# Side-chain changes in a minibinder against a Bacillota N-acetyltransferase domain

An exposed β-strand edge poses a mixed chemical problem: its backbone needs hydrogen-bond partners, while the surrounding side chains offer both nonpolar surface and charge. An 81-residue minibinder met such a site on an N-acetyltransferase domain-containing protein from Bacillota, mainly through one strand and two helices. All structures and binding effects were computed, and none was measured experimentally.

Target sequence: MSEVEKHSYDYYKKALCDGTHIAYLIFDGNCFVGTGGVSFFQVMPTYHNPSGKKAYIMNMYTRPDYRRKGIAYKTLDMLINDTKCKGITSISLEATAMGRPLYEKYGFVKMNDEMELLE

Starting binder: DEEEAFEELEEELQAQLKKEAKGEKGRLDLVVQFAHFLIRFAEFFTPIPKRAGRGRKPTFLQVKVDKDTGDIYLVVVDDDD

A model of the two together, with the target as the first chain:
């Protein structure tokens, strides 16, 4: 069992239970079609985000033969609505080149000032 | 009946995961592992609900954990939106 699988089990079981992660699976009959999820976390409060609460969308996927049917957009919309229902408005993600048109269509914009320490 | 439906779903998911895991993009492997992980844990609590569709519309399922038992189960999300 890979290290990712062990950590994923521990994370998702806890986070799905306490509401710090929401996950959707999409099926067509018995055929797995796609997924999407959002993790909620808190950093220190700021003037622009007084609650400090943030949402990070990840694991967005749609099977290639089911793309261009609005499935990913609906998944994203459900995650965003769930996030807003929790009172969280700071929502971010890391876009792949393939996913960028979807996120831009929804209203996401590129962030210019975030930096990552690389090895 | 419910076990049979879940086994069919698992077989299809396993085939999809194997196909996608051999993809050239590492990000796809992570997404496939996430879906595989959730499906395996859902098998402990709730079978995938059966749905009589009027046309083939994808079914959206939310993953949940029973607070009392810790079991992972799936809930159909209303698709009349």
């Amino acid at each position: 069992m890979s290290e990712v699988e062990k950590h994923s089990y521990d994370y998702y079981k806890k986070a799905l239970c306490d509401g710090t992660h929401i996950a959707y699976l999409i099926f067509d009959g018995n055929c797995f079609v796609g997924t999407g999820g959002v993790s909620f976390f808190q950093v220190m409060p700021t003037y622009h985000n007084p609650s400090g609460k943030k949402a990070y969308i990840m694991n967005m996927y749609t099977r290639p033969d089911y793309r261009r049917k609005g499935i990913a957009y609906k998944t994203l919309d459900m995650l965003i609505n769930d996030t807003k229902c929790k009172g969280i408005t700071s929502i971010s993600l890391e876009a792949t080149a393939m996913g960028r048109p979807l996120y831009e269509k929804y209203g996401f914009v590129k962030m210019n000032d975030e930096m990552e320490l690389l090895e | 009946d419910e076990e049979e439906a879940f086994e069919e779903l698992e077989e299809e998911l396993q085939a999809q995961l194997k196909k996608e895991a051999k993809g050239e993009k590492g990000r796809l492997d992570l997404v496939v592992q996430f879906a595989h992980f959730l499906i395996r844990f859902a098998e402990f609590f709730t079978p995938i609900p059966k749905r009589a569709g009027r046309g083939r519309k994808p079914t959206f399922l939310q993953v949940k954990v029973d607070k009392d038992t810790g079991d992972i189960y799936l809930v159909v999300v209303d698709d009349d939106d």

Each variant was made from, and compared with, the current lead, initially the starting binder. Residues belong to the binder unless identified as the target's.

## 1. E8Y and L9V

E8Y with L9V left predicted binding about the same. In the first helix, Y8 only grazed target N30, while the shorter V9 kept target F27 but lost N30. The added ring thus found little to cover.

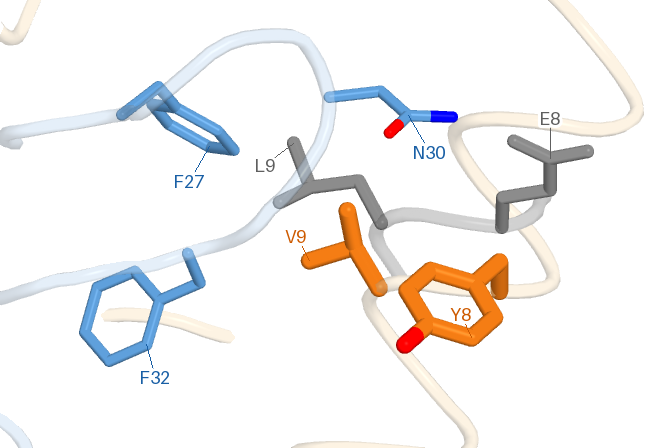
E8Y and L9V near target F27, N30 and F32, with old side chains overlaid in gray, new ones in orange and target residues in blue. In every panel, a dashed line is a polar contact in that particular model; the description keeps to bonds found in a majority of the models.

## 2. E20L and F60W

Combining E20L and F60W made little difference to predicted binding. L20 traded a hydrogen bond to target Y61 for packing against target Y61 and R63. On the first strand, W60 reached target I71 and hydrogen-bonded to target T75, which phenylalanine's ring cannot do. Gains and losses may have cancelled.

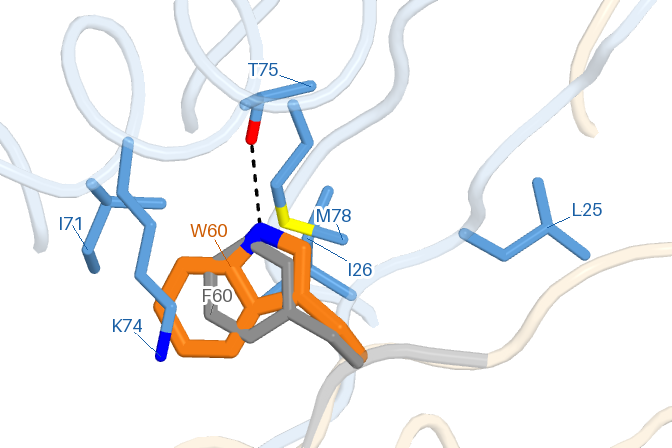
F60W among target L25, I26, I71, K74, T75 and M78.

## 3. E20L, V31A, R56K and P58L

E20L, V31A, R56K and P58L were together predicted to be roughly neutral. L58 added contacts with target I26 and D28, but K56 lost arginine's salt bridge to the latter. L20 again gave up its hydrogen bond, A31 retained valine's partners, and the binder shifted.

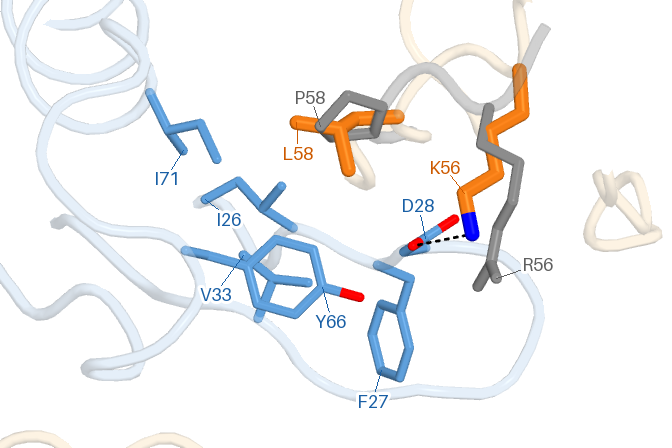
P58L and R56K near target I26, D28 and I71.

## 4. V31F and R56E

Predicted binding hardly changed with V31F and R56E. In the second helix, F31 additionally reached target T35, but nearby L28, A35 and F37 lost contacts. E56 abandoned the salt bridge to target D28, suggesting that this pairing was dispensable.

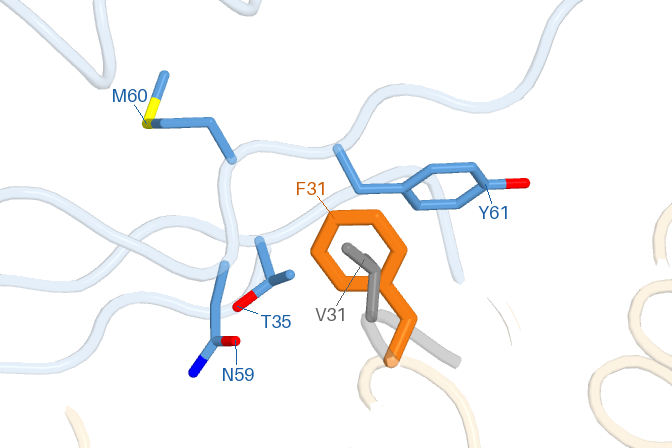
V31F beside target T35, N59, M60 and Y61.

## 5. L9D and A35G

L9D and A35G had no appreciable effect on predicted binding. D9 lost leucine's contacts with target F27 and N30, G35 only brushed target F32, and the binder moved. The contacts did not explain this tolerance.

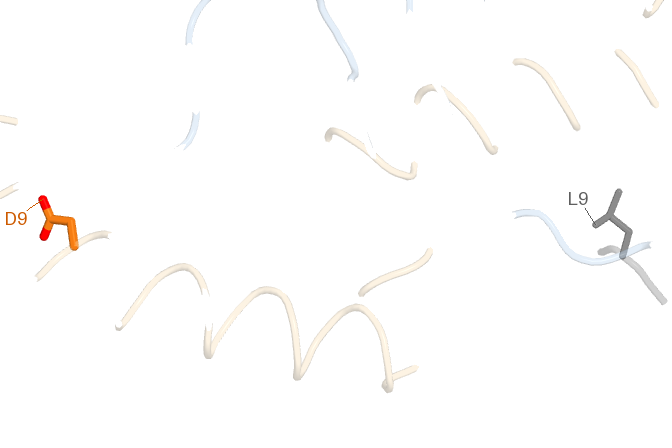
L9D, with the old binder overlaid on the new pose.

## 6. L28D, F34N, F60W and L61V

L28D, F34N, F60W and L61V were predicted to improve binding greatly, and this variant became the current lead. Binder D28 stayed against target Y61 and gained a salt bridge to target R67. N34 replaced broad aromatic packing with a hydrogen-bonded contact to target Y12. W60 bonded to target T75, while V61, whose branching suits a strand, kept its backbone bond to target L25 and added packing there. No change was isolated, and F60W had brought no gain alongside E20L.

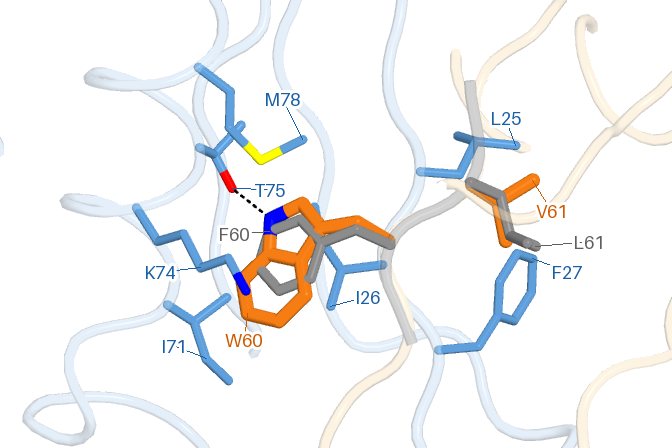
F60W and L61V against target L25, F27, I71 and T75.

## 7. R40N, V63I and K67R

R40N, V63I and K67R were predicted to impair binding severely. Neutral N40 lost the salt bridge to target E5, I63 kept its backbone pairing but lost target L25, and R67 largely withdrew from target C17. Both charge and fit may have mattered.

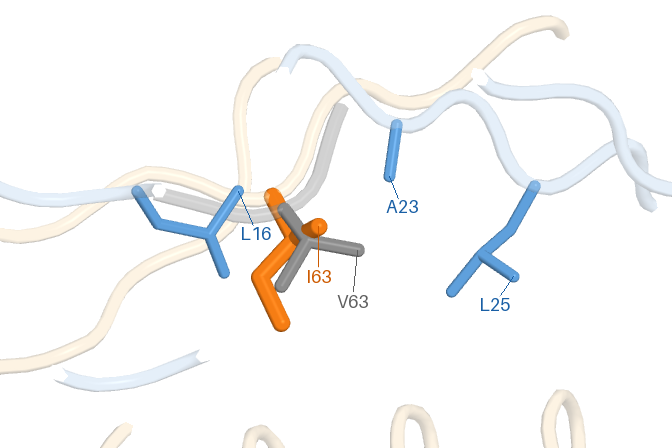
V63I beside target L16, A23 and L25.

## 8. V31A, P58L and Q62R

With V31A, P58L and Q62R, binding was predicted to improve, and all three were carried forward. Where proline had touched only target I71, L58 also reached target D28 and Y66. R62 extended its packing from target Y24 to I22, and A31 retained target N59 and Y61. Broader strand packing plausibly helped, although V31A and P58L had also appeared in the neutral third variant.

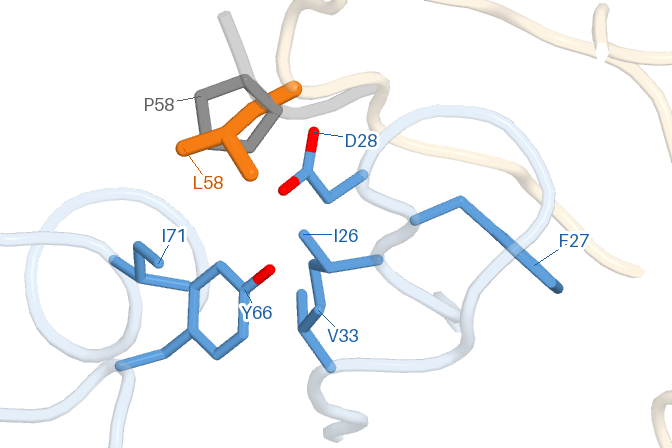
P58L near target D28, Y66 and I71.

## 9. V32L and D71E

V32L and D71E left predicted binding essentially unchanged and were not kept. L32 added target F32 to its contact with target Y61, but E24 lost its hold on that tyrosine. Neither acid at position 71 engaged the target steadily.

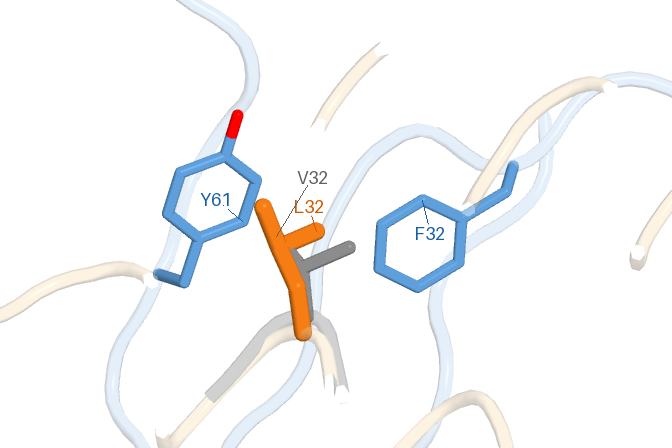
V32L beside target F32 and Y61.

## 10. V32L and F37V

Pairing V32L with F37V was predicted to impair binding. F37 had covered target V4, E5 and S8, whereas valine met target E5 and Y9. Because V32L had just been tolerated, F37V was the likelier cause, perhaps through its smaller surface and poorer helix propensity.

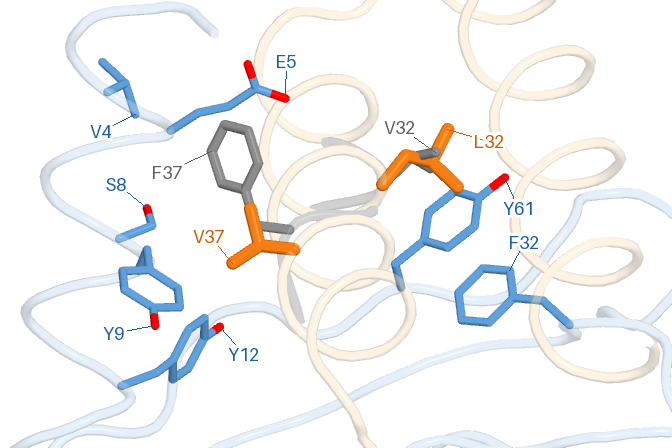
F37V and V32L with target V4, E5, S8, Y9, F32 and Y61.

## 11. Q16D, R40K and P49V

Q16D, R40K and P49V impaired predicted binding. The shorter D16, lacking glutamine's amide, lost the hydrogen bond to the backbone of target F32, and V49 scarcely reached proline's partner, target N30. K40 preserved the salt bridge to target E5, making it a less likely cause.

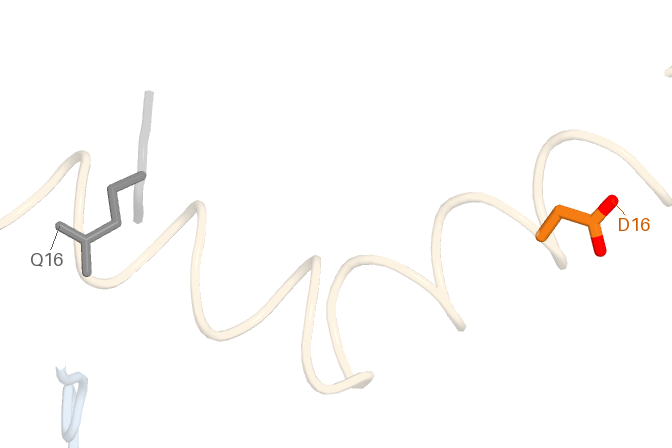
Q16D, with the old binder overlaid on the new pose.

## 12. A35K, R56H and V61L

A large impairment of binding was predicted for A35K, R56H and V61L. K35 lost alanine's contact with target F32, and L61 lost side-chain packing against target L25; position 56 remained marginal. The binder shifted, possibly because a long, charged side chain could not fit where alanine had sat.

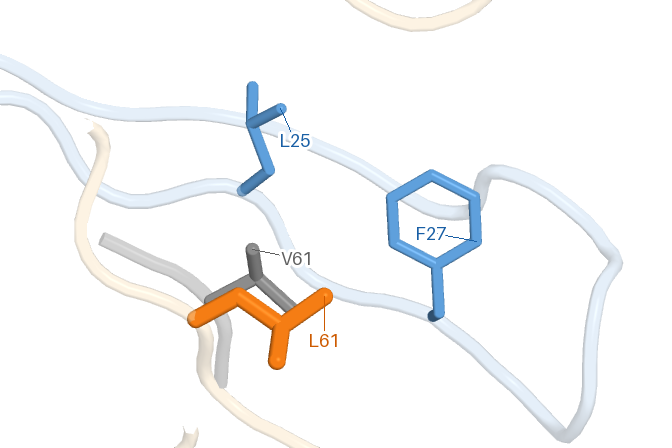
V61L beside target L25 and F27.

## 13. E20L and F41Y

E20L with F41Y was predicted to improve binding and became the current lead. Y41 kept phenylalanine's packing against target S8 and Y9 and, now carrying a hydroxyl, hydrogen-bonded to the former and to the backbone of the latter. L20 exchanged polar bonds with target Y61 and R63 for packing against target F32 and R63. Earlier neutral results with E20L pointed toward the tyrosine, although they came from a different lead.

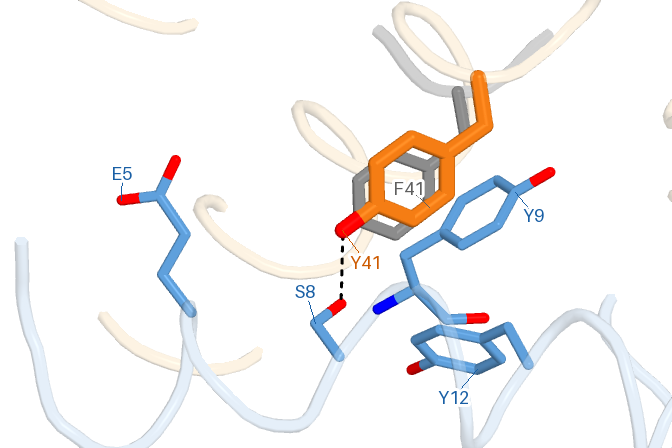
F41Y among target E5, S8, Y9 and Y12.

## 14. L13Y, E24R, R40Q and L58Q

L13Y, E24R, R40Q and L58Q were predicted to impair binding sharply. Y13 gained target N30, but R24 lost the hydrogen bond to target Y61, and polar Q58 exchanged target D28 and Y66 for I26. Q40 lost the salt bridge to target E5, echoing the seventh variant, though neither case isolated that loss.

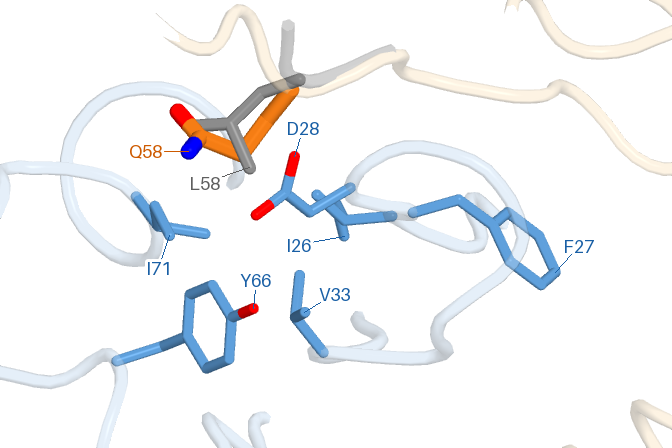
L58Q near target I26, D28, Y66 and I71.

## 15. E12Q and L38D

With E12Q and L38D, predicted binding was strongly impaired. Q12 gave up a hydrogen bond to target N30 and touched target C31 instead. D38 barely reached target Y12, against which leucine had rested, and the binder moved. Placing a carboxylate in these largely nonpolar surroundings was probably costly.

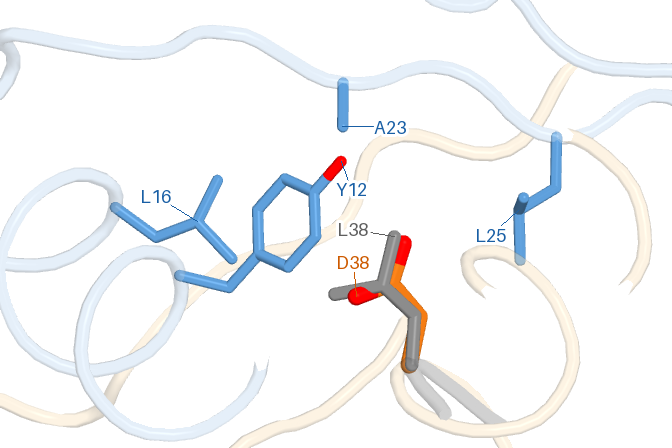
L38D near target Y12, L16, A23 and L25.

## 16. L20E, F37I, W60F and V61L

Binding was predicted to suffer with L20E, F37I, W60F and V61L. E20 did not recover its earlier polar bonds, and I37 traded target S8 for Y9. F60 lost target I71 and the hydrogen bond to target T75, while L61 again lost packing against target L25. Any of these could have contributed.

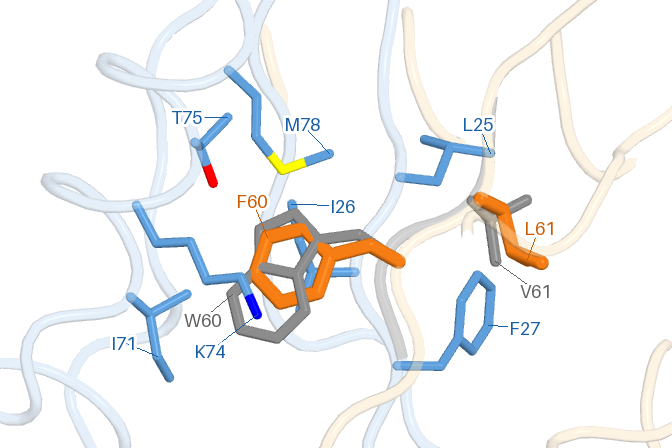
W60F and V61L with target L25, F27, I71 and T75.

## 17. E12A, Q16N, N34T and I39V

E12A, Q16N, N34T and I39V were predicted to impair binding greatly. A12 lost its hydrogen bond to target N30, N16 lost those to the backbone of target N30 and F32, and V39 only skimmed target L25 and F27. T34 kept the bond to target N59, so reduced reach at the other positions seemed the likelier explanation.

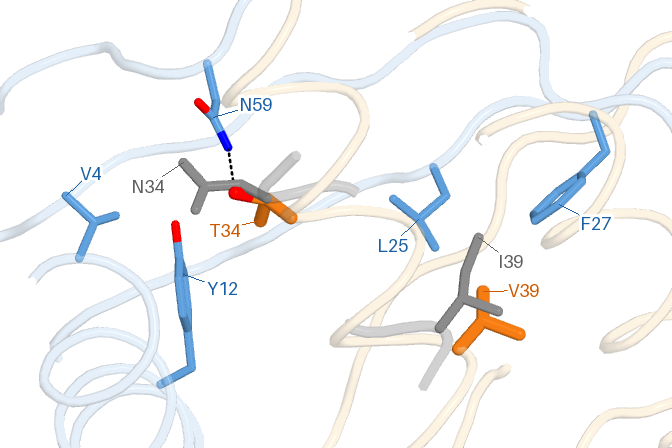
N34T and I39V near target Y12, L25, F27 and N59.

## What the predictions favor

The best design was variant 13, predicted to bind far better than the start, with a confidently modelled interface. It carried E20L, L28D, V31A, F34N, F41Y, P58L, F60W, L61V and Q62R.

Final binder: DEEEAFEELEEELQAQLKKLAKGEKGRDDLAVQNAHFLIRYAEFFTPIPKRAGRGRKLTWVRVKVDKDTGDIYLVVVDDDD

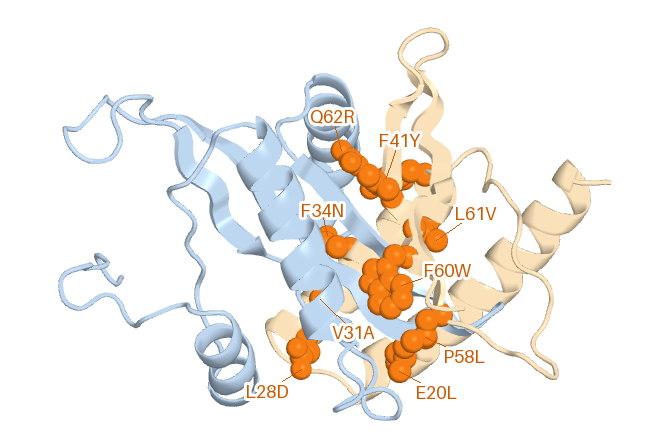
The final complex, with the target pale blue, the binder pale orange and changed side chains as orange spheres.

Because changes came in groups, individual preferences remain inferences. The predictions favor a strand whose positions 59, 61 and 63 pair with the backbone of target F27, L25 and A23. Along it, they favor nonpolar leucine at 58, tryptophan at 60 for packing and hydrogen bonding, and compact valines at 61 and 63.

On the helices, they favor glutamine's reach at 16, a small polar residue at 34, a small residue at 35, an aromatic ring at 37, sizeable aliphatic groups at 38 and 39, a positive charge at 40 and tyrosine at 41. They disfavor charge at 35 or 38, shortening at 16, neutralizing 40, losing the ring at 37 and enlarging the valines at 61 and 63.